Designing a minibinder against TsaE

The target is tRNA threonylcarbamoyladenosine biosynthesis protein TsaE from Deferribacterales.

Target sequence: MNLKISTSSPEETAETAKSLINELTGKTVLLNGNLGAGKTTFVKAFAQASGCREEGSSPTFTLMQRYRGETDILHFDLYRLNHFEELETIGFFETMDEKATKFIEWAEKFKLEDELESFVIIDIKNLGGDKRELLIKE

Starting binder sequence: MTIKARRLRRRIIRFFGYVLGTGQPAMFADRIARLRAHYGQQNPELRALMERLLAEAEEALARQ

Folding the sequences together gives this model.
Amino acid sequence: MNLKISTSSPEETAETAKSLINELTGKTVLLNGNLGAGKTTFVKAFAQASGCREEGSSPTFTLMQRYRGETDILHFDLYRLNHFEELETIGFFETMDEKATKFIEWAEKFKLEDELESFVIIDIKNLGGDKRELLIKE
Amino acid sequence: MTIKARRLRRRIIRFFGYVLGTGQPAMFADRIARLRAHYGQQNPELRALMERLLAEAEEALARQ
Repeated sequence: MNLKISTSSPEETAETAKSLINELTGKTVLLNGNLGAGKTTFVKAFAQASGCREEGSSPTFTLMQRYRGETDILHFDLYRLNHFEELETIGFFETMDEKATKFIEWAEKFKLEDELESFVIIDIKNLGGDKRELLIKE
Repeated sequence: MTIKARRLRRRIIRFFGYVLGTGQPAMFADRIARLRAHYGQQNPELRALMERLLAEAEEALARQ
């Protein structure tokens, strides 16, 4: 899969996330983009459109948010990790074995492509204002 | 050895070196227990590999 999608508003980006439900559900998605590119907003829009609900806050999950639904959504933000080996400490790889849609922000810090059997990459580029460009590769 | 087995071996060796380097071997025991629980039901190759790696790691930790 190789898609290039331009959006001009947060609402268009949310519609893009909704349009990709059938393509992304159950897959591992690596979300690349600079801080503020809209990665977290994309995940929240995907979760809402999938009918999933955010699980209540837990002090023990500082790096992962779970959304419960027909297919759970696991959202990792690896921004604050400094060493690859810390992924073992948080049980990341065991969590990757769960049947769920998985979104991983900042995966490029650790070259996680080398550790995963299959994944989709979404690069979100900020084009200024509310404009974004999404490159989706599988 | 399969690609999955090679990746698992590399991950555990890296983590073991990291834990020994930080001087916090208590973290290692908890992680070993979780790895056994998770990989104990994997295919025979991965299960055997995991048990060998954990035995080596426990022996090395005991020498600390």

All structures and binding effects described here are computed predictions, and none has been measured.

1. What does F15→N do in the binder's first helix, where the phenylalanine rests against target E88? The candidate ranks worse than the starting design, which is kept. It cannot be placed reliably on the target, so its contacts are unknown, but a small polar amide may be a poor substitute for the broad ring.

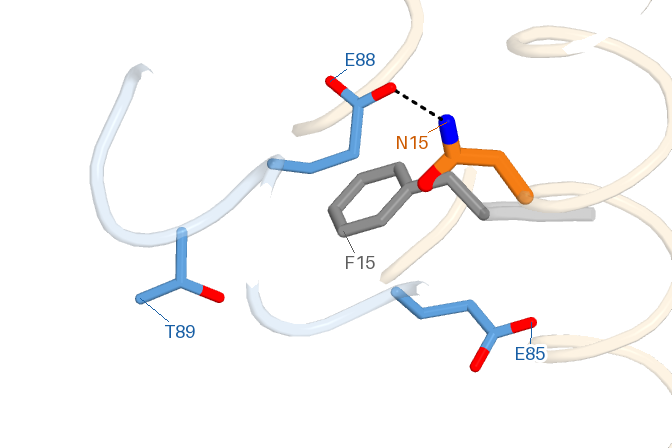
F15→N is shown with the old side chain in gray, the new one in orange, and target E85, E88 and T89 in blue. Here and below, any dashes link polar atoms that lie close in one sampled model; only those that persist from model to model count as bonds in the text.

2. How does R31→H/L35→T fare in the second helix? Binder R31 forms salt bridges with target E88 and E94 and hydrogen bonds to the E88 backbone, while L35 only grazes those glutamates. The pair is predicted to be very damaging and is dropped. No dependable pose emerges. Shorter, mostly neutral histidine probably cannot replace the arginine's bridges, though the threonine may share the blame.

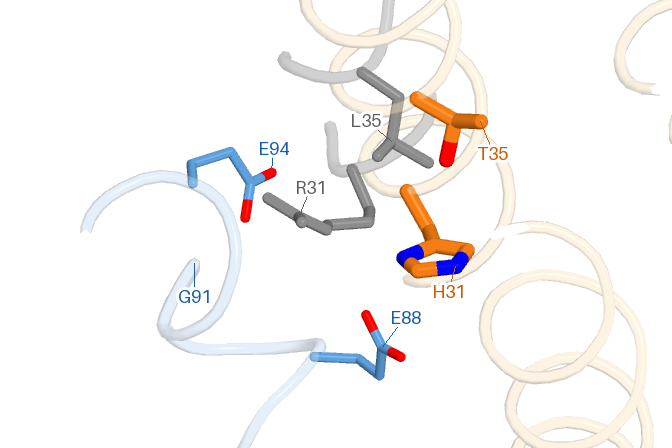
R31→H/L35→T is shown with target E88, G91 and E94.

3. What if R7→E reverses a charge in the first helix, where the arginine hydrogen bonds to the backbone of target D114 and lies against E115? The ranking is essentially unchanged, and the starting design stays. Binder E7 only brushes those residues, and the pose shifts. Binder R11 loses its bridge to target E88 and H38 lets go of target D97, but binder T2 reaches target M96 and D97, which may offset the losses.

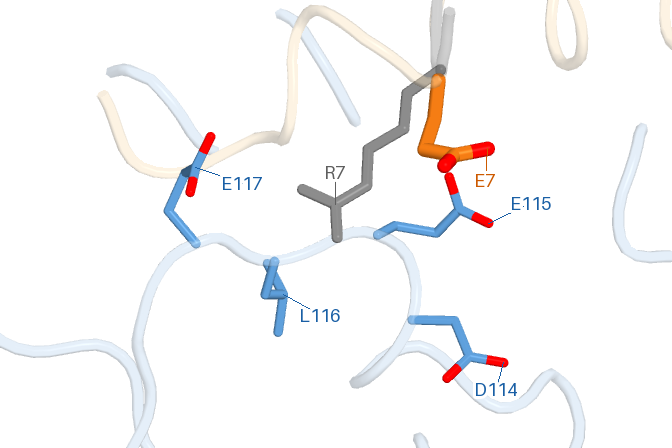
R7→E is shown with target D114, E115, L116 and E117.

4. What about R31→P/L35→R, again replacing the arginine that bridges target E88 and E94 and the leucine that skims them? The calculation strongly disfavors this candidate, and it is set aside. Its placement is too uncertain to assign contacts. Proline removes the charge at position 31 and tends to disrupt helices, a plausible cause, although its effect cannot be separated from that of R35.

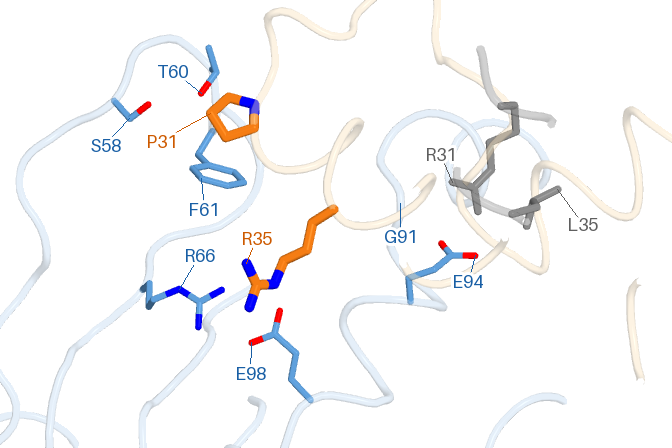
R31→P/L35→R is laid onto the earlier design's pose, with target S58, T60, F61, R66, G91, E94 and E98 drawn.

5. What follows from K4→R/A55→S? Binder K4, in the first helix, leans on target E117, while A55, in the third, has no lasting target contact. The modelled interface improves greatly, and this becomes the best design so far. R4 forms salt bridges with target D97 and E117, while binder R11 gains contact with target F84 and E115, and binder R14 with target E85. Arginine's long reach and broad charged tip probably suit the paired acids. S55 stays off the interface, making R4 the likelier cause, though neither mutation is tested alone.

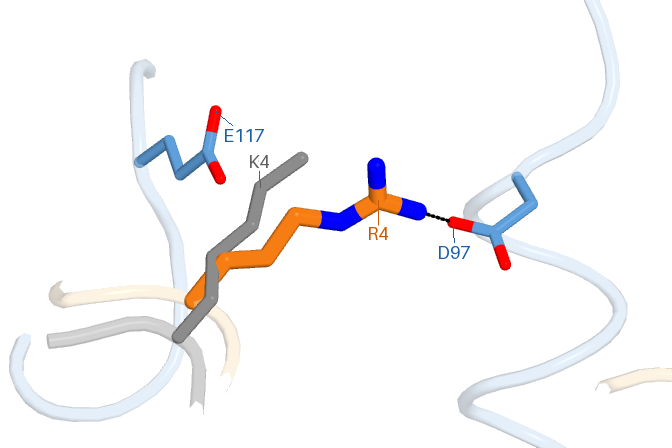
K4→R is shown with target D97 and E117.

6. Does A33→R matter, at a second-helix position with no steady target contact? It is expected to hurt, so alanine stays. R33 does not engage the target either. Elsewhere, binder F28 and Y39 gain contacts while F15, Y18 and M27 lose some, a reshuffling that does not clearly explain the result.

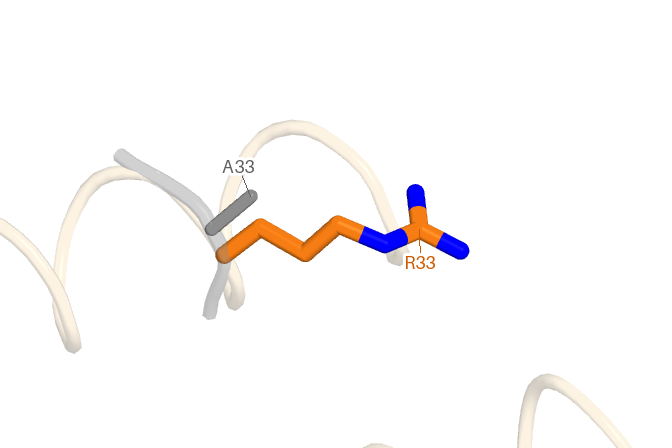
A33→R is shown, with no target residue close enough to draw.

7. How does A5→E/L35→K compare, given that binder A5 is off the interface and L35 lightly touches target E88 and E94? It ranks far worse and is not kept. K35 nevertheless forms salt bridges with both glutamates, while binder R14 and F15 lose packing against target E85, and binder Y18 against target H83. An added negative charge at position 5 may be unwelcome near this acidic surface, but the pair alone cannot establish that.

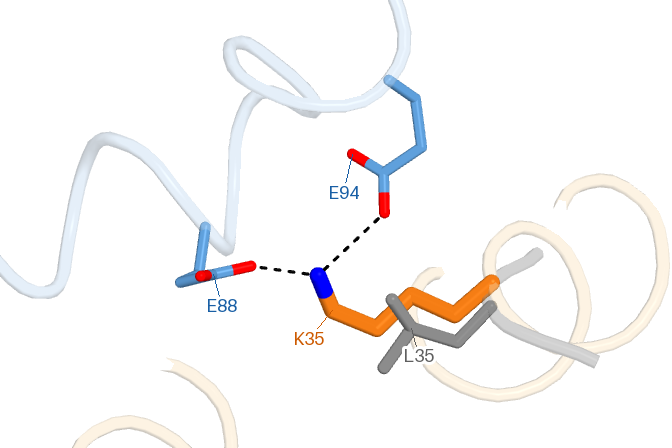
L35→K is shown with target E88 and E94.

8. What happens with L61→I, at a third-helix residue that makes no regular contact with the target? The mutation is predicted to be tolerated, with about the same ranking, and is not adopted. I61 also stays clear of the target. Binder F15, Y18 and M27 lose some contacts, apparently at little cost.

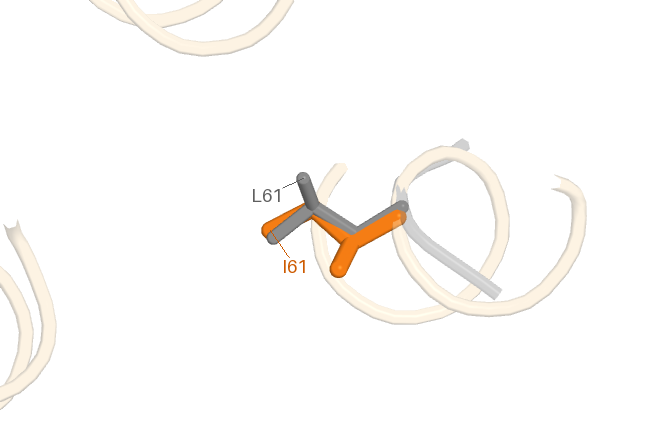
L61→I is shown, with no target residue near enough to appear.

9. What comes of I12→M/Y18→W in the first helix, where I12 just reaches target E88 and Y18 lies against target H83 and E85? The calculation favors the pair, which is carried forward. M12 now settles against E88, and W18 covers target E85 and E86, although binder M27 loses touch with target T89. Flexible methionine and the larger ring may fit better over the glutamates' carbon stems, but their separate shares are unknown.

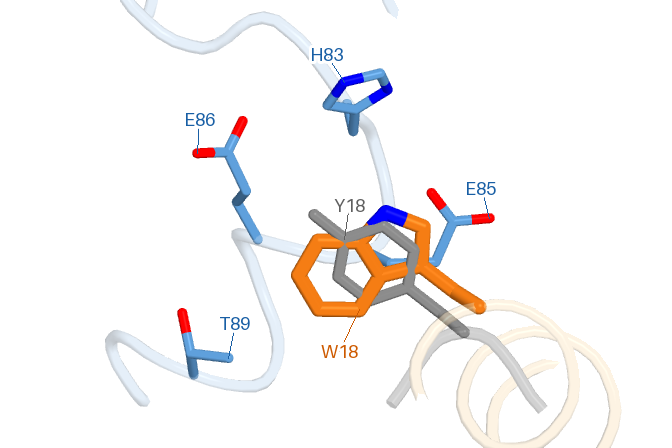
Y18→W is shown with target H83, E85, E86 and T89.

10. What does L35→K do alone, now that the leucine only grazes target E94? It is predicted to be advantageous and joins the best design so far. K35 bridges target E88 and E94 and hydrogen bonds to the E88 backbone. Binder R31 gives up its E88 bridge and bonds to the backbone of target T89, a residue that binder W18 and F28 now also touch. Lysine seems to supply a charge that leucine lacks between the acids. This casts suspicion on A5→E in candidate 7, although the surrounding design has also changed.

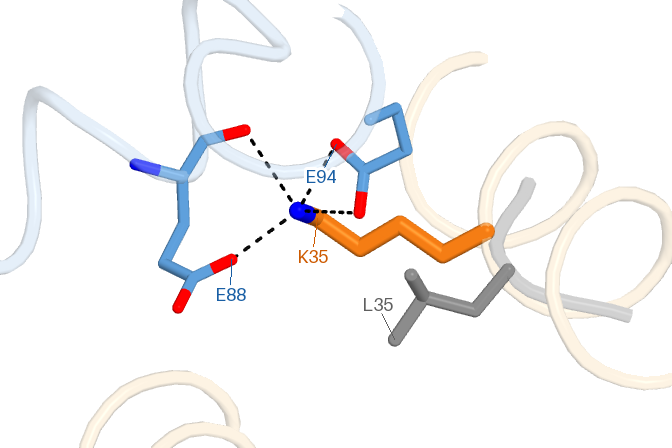
L35→K is shown beside target E88 and E94.

11. Where does W18→Y/A33→R lead, with binder W18 resting on target E85 and T89 and A33 off the interface? The modelled interface deteriorates, and neither mutation is kept. Y18 sits against target H83 and E85, and R33 finds no partner. Binder R31 returns to target E88, while binder R11 trades its E88 bridge for one with target E115. Reduced coverage of T89 may matter, but A33→R was already unfavorable alone, so tyrosine cannot take all the blame.

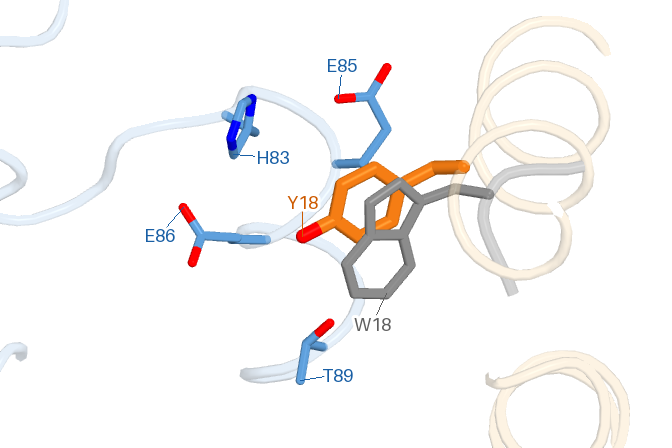
W18→Y is shown with target H83, E85, E86 and T89.

12. What is the effect of R14→H/H38→R? Binder R14 lies against target F84 and bridges E85, while binder H38 touches target E94 and hydrogen bonds to D97. The exchange is expected to hurt badly and is rejected. R38 forms a salt bridge with D97, but H14 hardly reaches E85, and binder Q42 loses its hydrogen bond to D97. The new bridge probably fails to repay the loss of the long, charged side chain at position 14, though either mutation could contribute.

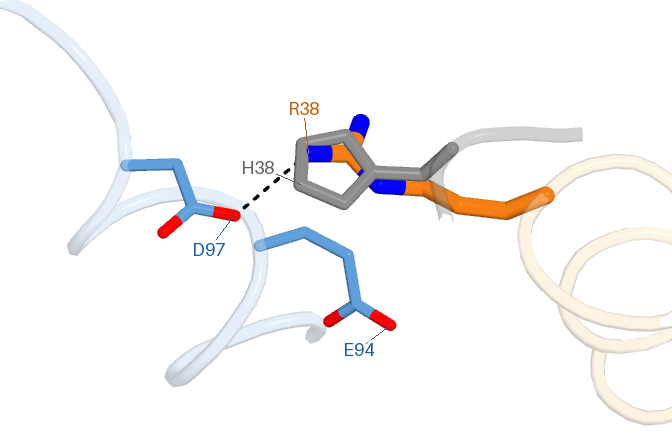
H38→R is shown with target E94 and D97.

13. How does the design respond to T22→R, at a first-helix position without a stable target contact? The candidate ranks far worse, so threonine remains. R22 gains no steady partner. Binder W18 picks up target E86, while binder R31 and Q42 lose contact with target G91 and D97, respectively. These indirect changes do not readily explain so large a drop.

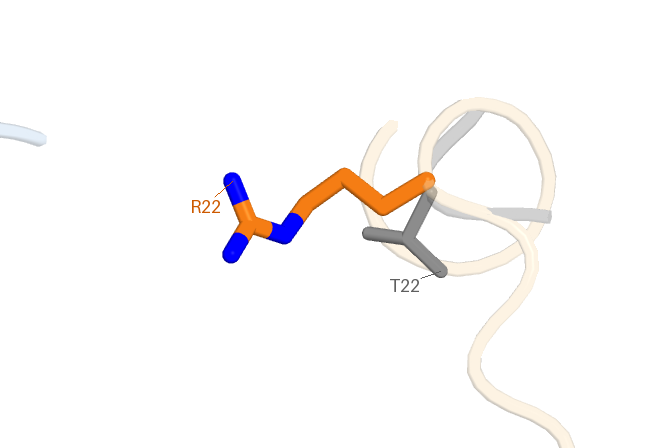
T22→R is shown, with no target residue close enough to draw.

14. What about W18→Y/P25→E, changing the ring over target E85 and T89 along with a second-helix proline outside the interface? It is disfavored by the calculation and left behind. Y18 again contacts target H83 and E85 without reaching T89, and binder E25 makes no lasting contact. Together with candidates 9 and 11, this suggests a preference for tryptophan, although each comparison includes another mutation.

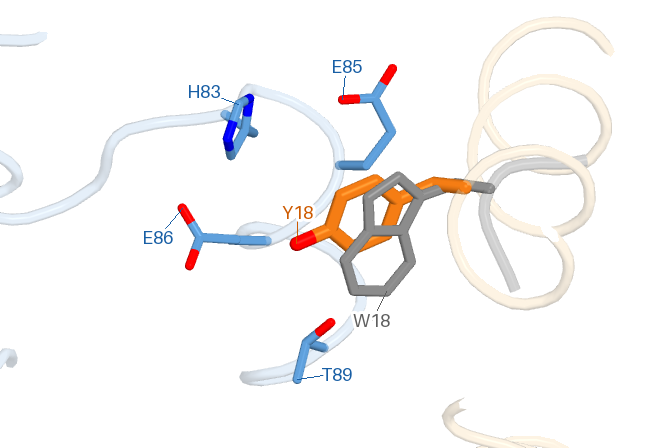
W18→Y is shown beside target H83, E85, E86 and T89.

15. What does R4→S/R10→Q bring? Binder R4 bridges target D97 and E117, while binder R10 bridges target E115 and hydrogen bonds to the D114 backbone. The pair is predicted to be severely damaging, and both arginines stay. Neither S4 nor Q10 holds on to the target. Binder R7 and R11 form new bridges to target E115 and E94, respectively, but these apparently cannot make up for the lost reach and charge.

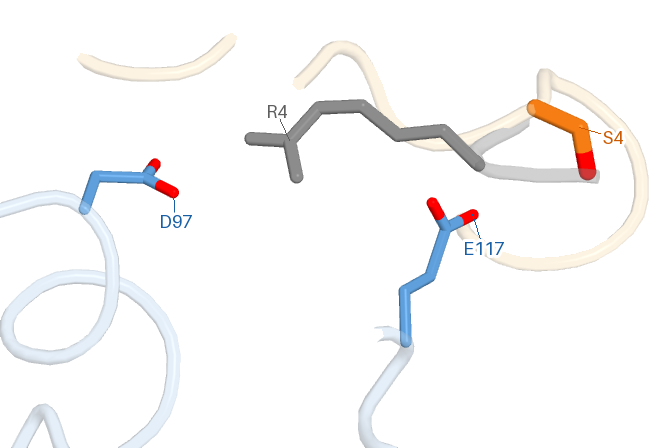
R4→S is shown with target D97 and E117.

16. How does G17→H/T22→R fare, when neither first-helix residue steadily touches the target? The modelled interface deteriorates sharply, and the pair is discarded. Neither new side chain engages the target, and binder W18 trades target T89 for E86. Binder R31 and Q42 lose the same contacts as in candidate 13, so T22→R may be enough to cause the drop, though the mechanism remains unclear.

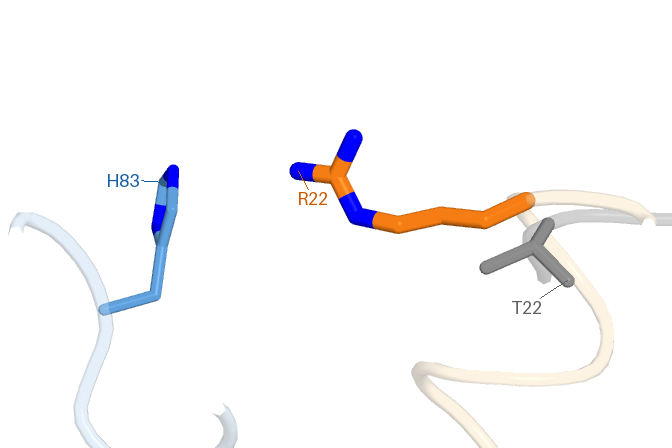
T22→R is shown with target H83.

The best design overall is candidate 10, which carries K4→R/I12→M/Y18→W/L35→K/A55→S. It ranks far better than the start, and its interface is predicted with confidence.

Final binder sequence: MTIRARRLRRRMIRFFGWVLGTGQPAMFADRIARKRAHYGQQNPELRALMERLLSEAEEALARQ

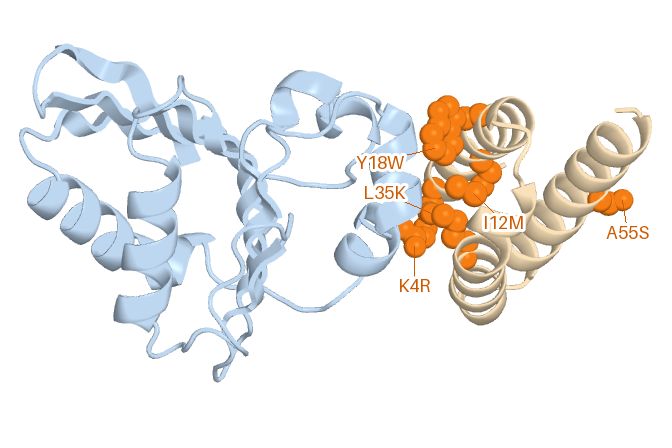
The final complex is shown with the target in pale blue, the binder in pale orange, and side chains that differ from the start as orange spheres.

The predictions favor a binder that meets this acidic surface with long, positively charged side chains. On the first helix, that means arginine at position 4 for target D97 and E117, at 10 for D114 and E115, at 11 for E88 and the nearby F84 and F93, and at 14 for F84 and E85. Binder position 7 appears more forgiving. Large nonpolar side chains complete this face, with binder M12, F15 and W18 covering the patch formed by target E85, E88 and T89.

On the second helix, the best-isolated gain is lysine at position 35, between target E88 and E94. The favored design also keeps binder F28 and R31 against target T89, and the hydrogen-bonding H38, Y39 and Q42 against target E94 and D97.

The calculations argue against asparagine at binder position 15 and against arginine at 22 or 33, where it finds no partner. Paired mutations also caution against replacing binder R31, shortening R4, R10 or R14, or putting an acid at position 5. Positive charge is expected to help where it reaches a target acid while leaving the neighboring interactions well supported.